The target is a DUF6415 family natural product biosynthesis protein from Streptomycetaceae.

Target sequence, possibly a single domain: MNAESPPDRMPVPVLGVGGERAIAETVEAVLGERRAAYPRHEETEELVLTLRGHLMRLIPEVEALACAQPKDDLCRILALAAIAEARRKLRGDTGTGLASAVRHAEQLARACRALLLHHKRLTA

Starting nanobody binder, numbered sequentially rather than by an antibody scheme: QVQLQESGGGLVQAGGSLRLSCAASAAIFLFSTTGWYRQAPGKERAAAAAAVDNTSTWAADSVKGRFTISRDNAKNTVYLQMNSLKPEDTAVYYCAAILYTEGNSRYWGQGTQVTVSS

Predicted complex (target, then binder):
Amino acid sequence: MNAESPPDRMPVPVLGVGGERAIAETVEAVLGERRAAYPRHEETEELVLTLRGHLMRLIPEVEALACAQPKDDLCRILALAAIAEARRKLRGDTGTGLASAVRHAEQLARACRALLLHHKRLTA
Amino acid sequence: QVQLQESGGGLVQAGGSLRLSCAASAAIFLFSTTGWYRQAPGKERAAAAAAVDNTSTWAADSVKGRFTISRDNAKNTVYLQMNSLKPEDTAVYYCAAILYTEGNSRYWGQGTQVTVSS
Repeated sequence: MNAESPPDRMPVPVLGVGGERAIAETVEAVLGERRAAYPRHEETEELVLTLRGHLMRLIPEVEALACAQPKDDLCRILALAAIAEARRKLRGDTGTGLASAVRHAEQLARACRALLLHHKRLTA
Repeated sequence: QVQLQESGGGLVQAGGSLRLSCAASAAIFLFSTTGWYRQAPGKERAAAAAAVDNTSTWAADSVKGRFTISRDNAKNTVYLQMNSLKPEDTAVYYCAAILYTEGNSRYWGQGTQVTVSS
């Protein structure tokens, strides 16, 4: 039948274009084709801290945007599932050694990438 | 003009499989979150599965492991693969596309009946 119109009011996003770009650049540094072939352990741990900070900012904003939608809204459902996964990854740690730190950075970066996608869908 | 066009419903025996398809216009498909709702007789419509892309998907607990949603961007089509069907899966299945723009943000198909016999 007919498409349902949302209210004209949309949440104003907290992240600006610069904030989204900064997060995307960190994700690219970890997951991209041009990522460092031989990352240093200290640099990898710094990336982990940066990615955790990005998630701490993304989660509340995406959650607020999602929860502005009806409970059965597919965008809301998907975004909240991604937030739950991101929170699980935040509860993990880097482990010991470079290989563990790289894996953790990659897990956090994938969570950031997912939340950026949900942010874009919820603000489009 | 039809915005979402569903196909693939029908009658199937318990344990069988069906694949639902939902074709959308490119304008709706490209930036939408897509998915399937279902409404069983006498029940409220409920979300069954959703995808924003092929790695960011969700399925309701009642169908997880049995239903798989996927998107084909080249065909502007979303699919619901339904395996190990049970009589309680009997419902009208509605394709939906959610697009956040000024004006309409939600599009619905007309629904397709899935009937699972014992």

All structures and binding changes here come from computer prediction, and none has been measured in the lab.

## Round 1: S56->I

The predicted outcome of S56->I, in CDR2, is a loss of binding. The serine grazes target L78, L117 and H118, and isoleucine adds only a faint touch on A114. Elsewhere, binder V52 loses target R121, and binder Y100 loses its hydrogen bond and packing with target Q69. The extra bulk may disturb the fit without burying much surface, so the starting design stays.

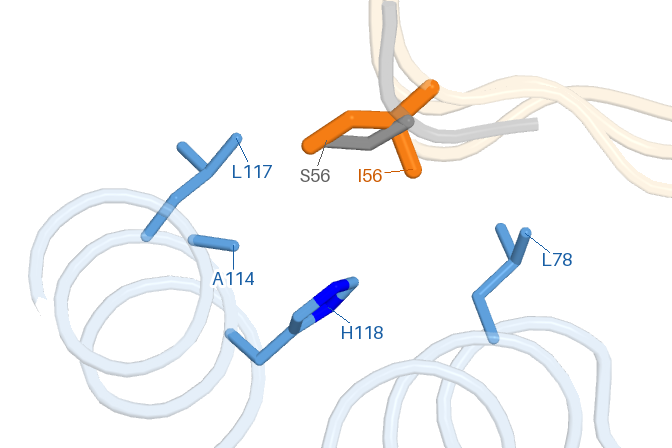
S56->I beside target L78, A114, L117 and H118, with the old side chain gray, the new one orange and target residues blue. Each close-up shows one of several predicted models, with close polar atoms joined by dashes; the text follows the consensus of the predictions, so the two can differ.

## Round 2: T101->V

In the model, T101->V in CDR3 appears to compromise binding. Exchanging the hydroxyl for a methyl turns a marginal contact with target A124 into proper packing. That gain does not explain the decline, and the replacement is dropped.

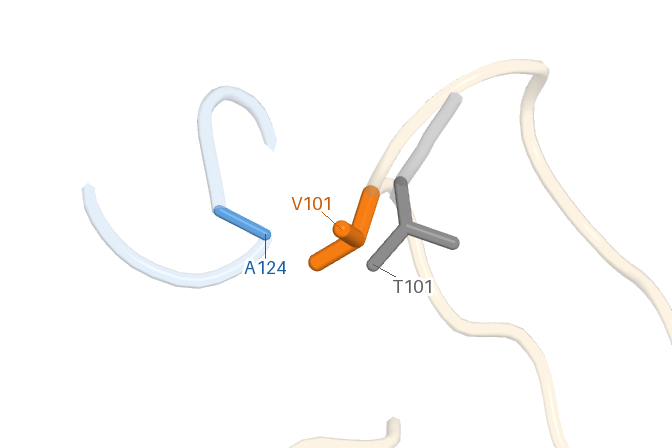
T101->V near target A124.

## Round 3: F31->T

Adding F31->T to CDR1 should leave predicted binding about the same. Both side chains only brush target R121, which suggests the aromatic ring contributes little. Binder R71 also moves near R121, bringing positive charges together at no evident net cost. F31 is kept.

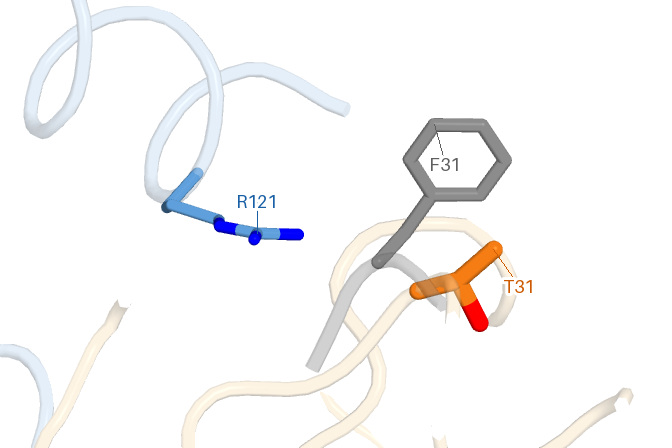
F31->T near target R121.

## Round 4: T33->W

Modeling suggests that with T33->W, in CDR1, the binder loses much of its affinity. The threonine rests against target L74 and C75, whereas the tryptophan variant cannot be placed on the target with any confidence. An indole is probably too large for this spot against the helix, and T33 stays.

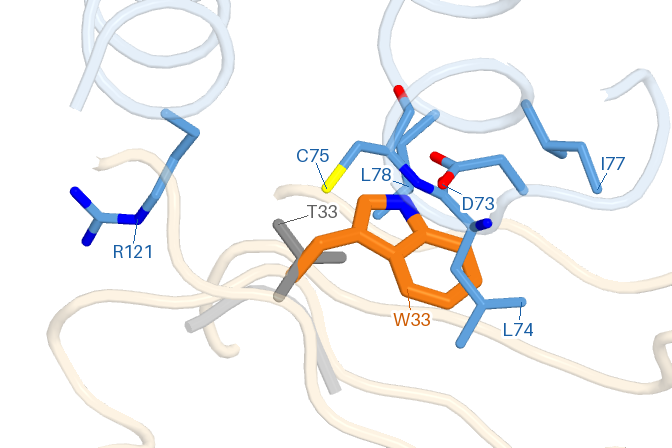
T33->W laid onto the earlier design's pose, among target D73, L74, C75, I77, L78 and R121.

## Round 5: S32->D and N104->R

The variant with S32->D in CDR1 and N104->R in CDR3 is predicted to be affinity-enhancing. Where serine merely skims target R121, aspartate packs against it and forms a salt bridge, and binder D53 gains a bridge to the same arginine. N104 has no consistent partner, while R104 lightly touches target Q69, C75, R121, L122 and A124.

Binder V52 trades target L117 for L78, binder W58 leaves L78, and binder Y100 loses its hydrogen bond to target Q69. Acidic groups around R121 are a plausible source of the gain, but neither replacement can be credited alone. Both are carried into the best design so far.

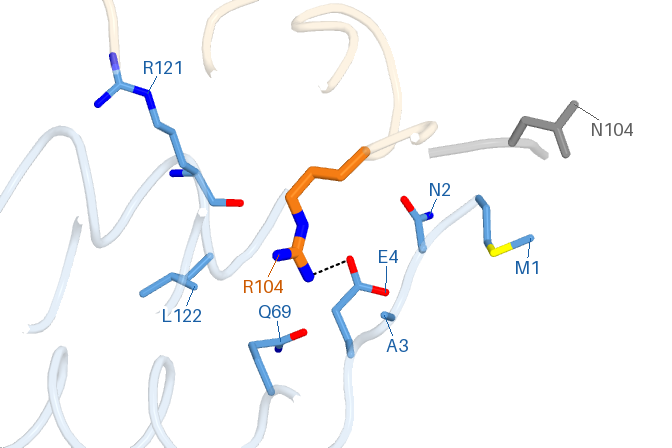
N104->R with the old binder laid onto the new pose, near target M1, N2, A3, E4, Q69, R121 and L122.

## Round 6: D32->L and A50->M

The expectation is that D32->L with A50->M weakens binding greatly. Beforehand, binder D32 pairs with target R121, and binder A50 in CDR2 sits against target L78. Afterward, no reliable binding arrangement emerges. Leucine cannot make the salt bridge and methionine may crowd the helix, so either could be responsible. Neither is kept.

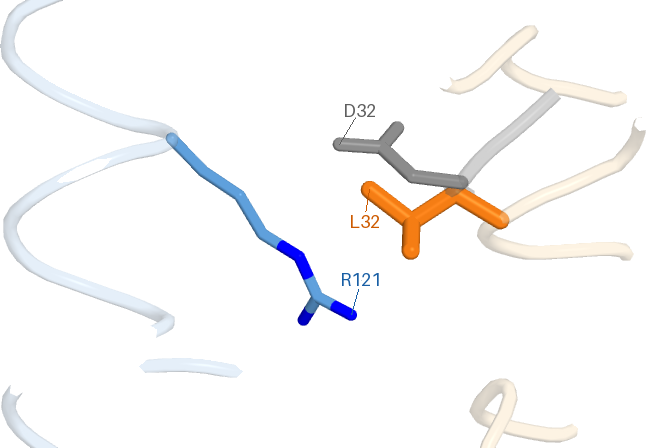
D32->L near target R121.

## Round 7: D32->E and V52->Y

The computed outcome of D32->E with V52->Y is a large loss. Glutamate retains the charge but holds no stable contact, and the bridge from binder D53 to target R121 also goes. In CDR2, valine packs against both target L78 and R121, but tyrosine keeps only R121. The ring may displace the acids, though this pair cannot separate the two effects. Both are discarded.

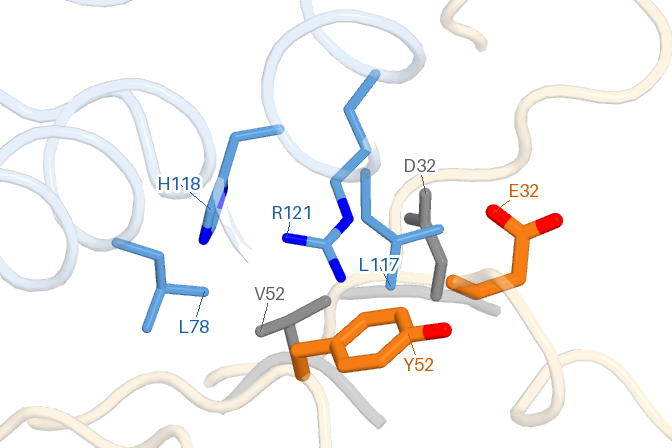
V52->Y and D32->E with target L78, L117, H118 and R121.

## Round 8: S56->Y and W58->L

In the model, S56->Y with W58->L appears to compromise binding severely. Tyrosine goes beyond serine's light touch on target L78, packing against L78 and A81 and hydrogen bonding to the backbone of A82. Leucine keeps tryptophan's contact with target I77 and adds L78 and A81.

Binder D53, however, loses its bridge to target R121. The reshaped CDR2 may make its new contacts at the expense of the overall fit, with the blame unresolved between the replacements. The best design so far stands.

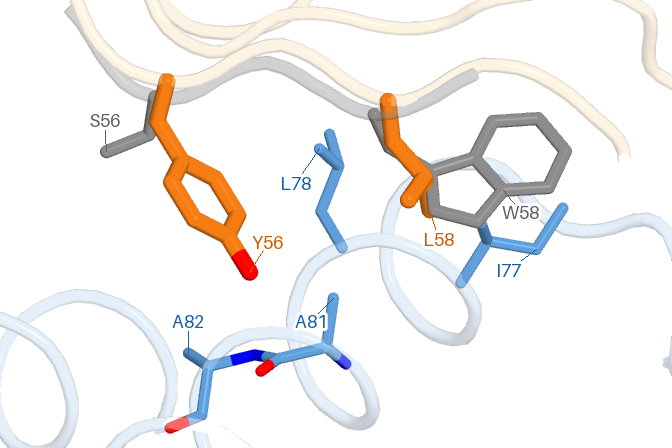
W58->L and S56->Y with target I77, L78, A81 and A82.

## Round 9: A51->L

Adding A51->L to CDR2 should make predicted binding much weaker. Alanine just reaches target L78, and leucine finds no lasting partner, although binder framework residue Y37 gains a hydrogen bond to the backbone of target L74. These small changes explain little, but leucine may disturb the nanobody's own packing. A51 stays.

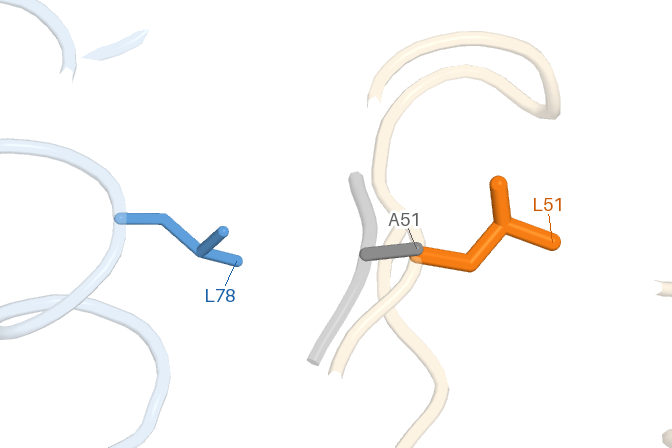
A51->L near target L78.

## Round 10: R106->Q

Modeling suggests that with R106->Q, in CDR3, the binder gains affinity. The arginine forms a salt bridge with target D73, while glutamine makes no persistent contact. Binder R104 takes over that bridge and also packs against target C75. The neighboring arginines may have been competing for D73, with R104 the better-placed partner. Q106 joins the best design so far.

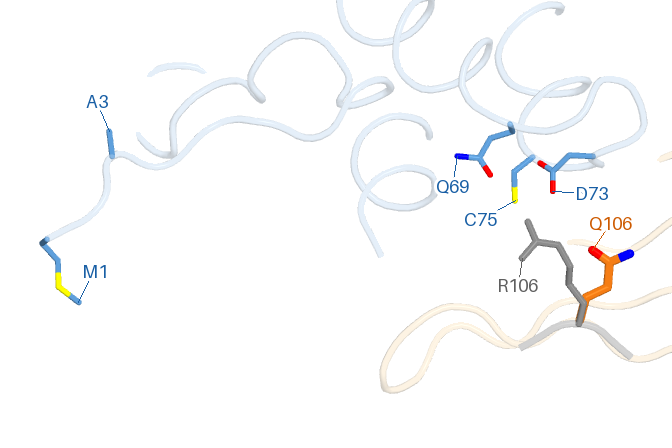
R106->Q with target M1, A3, Q69, D73 and C75.

## Round 11: I98->L and Y100->D

The CDR3 variant with I98->L and Y100->D is predicted to be affinity-lowering. Either side chain at 98 only grazes target L74 and C75. Tyrosine at 100 lies against target C75, R121 and A124, and aspartate keeps none of these despite a charge that could suit R121. Binder D32 also stops packing against R121.

New contacts from binder A47 to target I77, binder W58 to target A81 and binder Q106 to the backbone of target D72 do not appear to compensate. Losing the ring is the likelier cause, though it is not isolated. Both replacements are dropped.

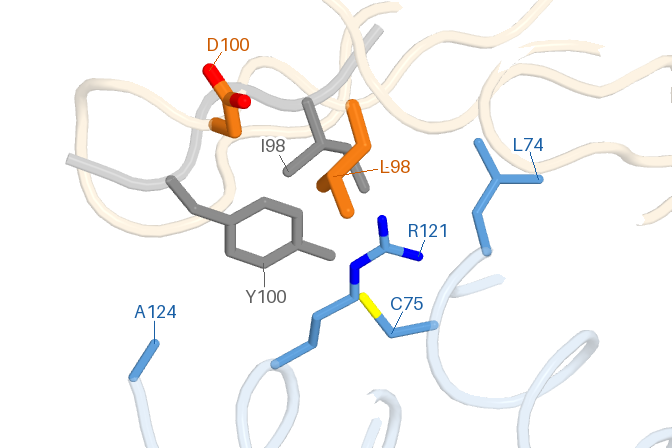
Y100->D and I98->L with target L74, C75, R121 and A124.

## Round 12: W58->F

The expectation is that W58->F weakens binding sharply. Tryptophan packs against target I77, but the smaller ring makes no dependable contact, and binder V52 loses target R121. Since the earlier variant with leucine here reaches I77 and still fares poorly, the indole's shape may matter for seating CDR2, beyond that one contact. W58 stays.

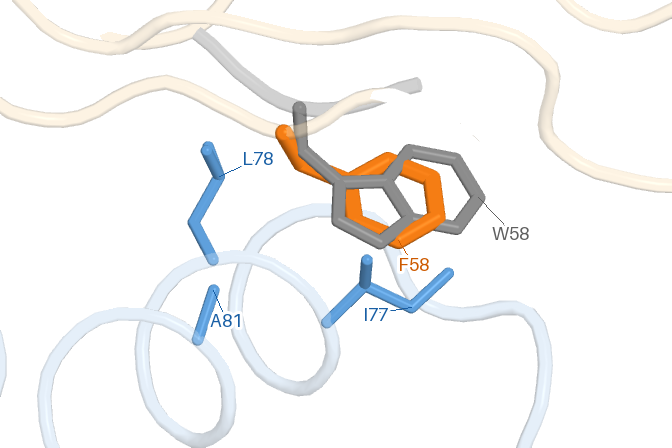
W58->F with target I77, L78 and A81.

## Round 13: S56->I

The predicted outcome of S56->I, now on the best design so far, is again a loss. Serine brushes target L78, and isoleucine adds only glancing contacts with A114 and H118. No contact is lost this time, so the cause is unclear, but the decline holds in both backgrounds. S56 is kept.

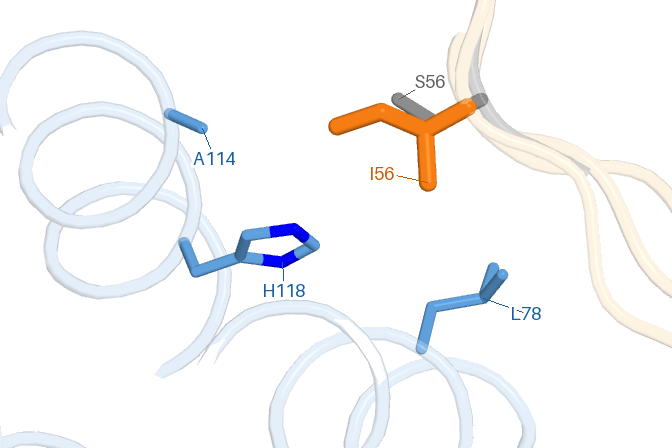
S56->I with target L78, A114 and H118.

## Round 14: T34->L

In the model, T34->L in CDR1 appears roughly neutral. Both side chains make only slight contact with target L74. Binder D32 loses its packing and salt bridge with target R121, while binder F31 packs against target K120 and R121 and hydrogen bonds to R121 through its own backbone. CDR1 seems to exchange one hold for a comparable one, and T34 stays.

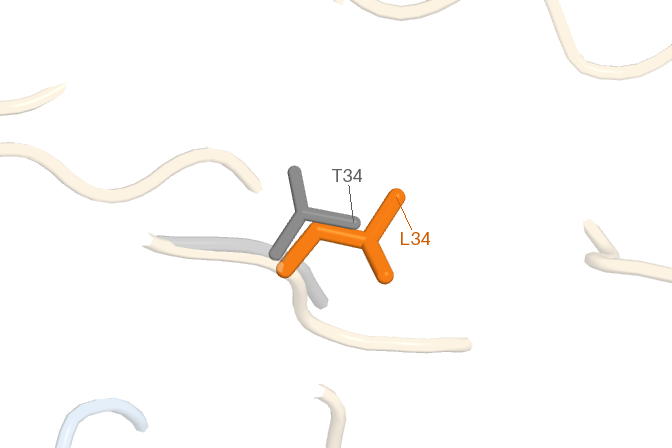
T34->L, with no target residue close enough to be drawn.

## Round 15: D32->E

Adding D32->E alone should make little difference to predicted binding. Glutamate keeps the salt bridge to target R121, though not aspartate's packing. This points toward V52->Y, or the combination, as the trouble in round 7, although the background now includes Q106. D32 is retained.

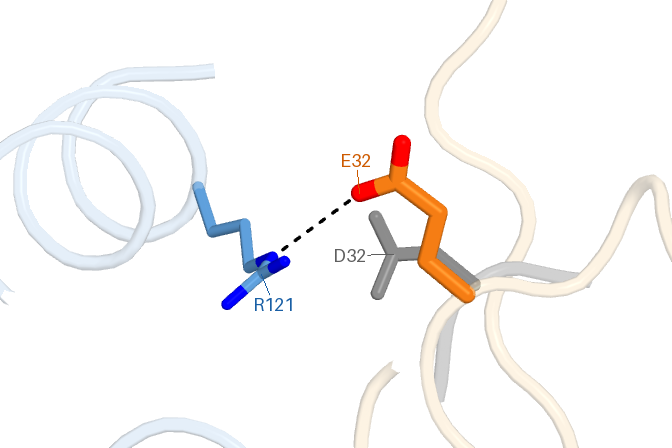
D32->E near target R121.

## What the predictions favor

The best design overall comes from round 10 and carries S32->D, N104->R and R106->Q. It is predicted to bind far better than the start, with moderate confidence in the modeled interface.

Final sequence: QVQLQESGGGLVQAGGSLRLSCAASAAIFLFDTTGWYRQAPGKERAAAAAAVDNTSTWAADSVKGRFTISRDNAKNTVYLQMNSLKPEDTAVYYCAAILYTEGRSQYWGQGTQVTVSS

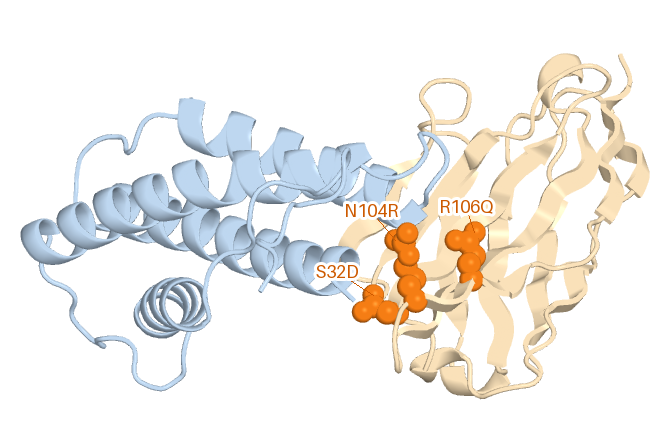
The final complex, with the target pale blue, the binder pale orange and side chains that differ from the start as orange spheres.

The predictions favor a close nonpolar fit against target L74, C75, I77 and L78. Binder T33 meets L74, A50 and V52 meet L78, and W58 meets I77. Binder Y37 packs against target D72 and L74 and hydrogen bonds to the D72 backbone, while the ring of binder Y100 covers target C75, R121 and A124.

Around that patch, they favor complementary charge. Target R121 suits aspartate or glutamate at binder position 32, although round 14 suggests other CDR1 contacts can substitute. Target D73 suits an arginine at binder position 104, which also packs against target C75 and hydrogen bonds to Q69, with neutral glutamine preferred over a second arginine at 106.

On the binder, the predictions argue against tryptophan at 33, leucine at 51, isoleucine at 56, phenylalanine at 58 and valine at 101. Larger residues at 50 and 52 and loss of the ring at 100 are also suspect, though tested only in pairs. Positions 31 and 34 tolerate the replacements tried. Added contacts alone are a poor guide here, especially when they loosen the hold on target R121.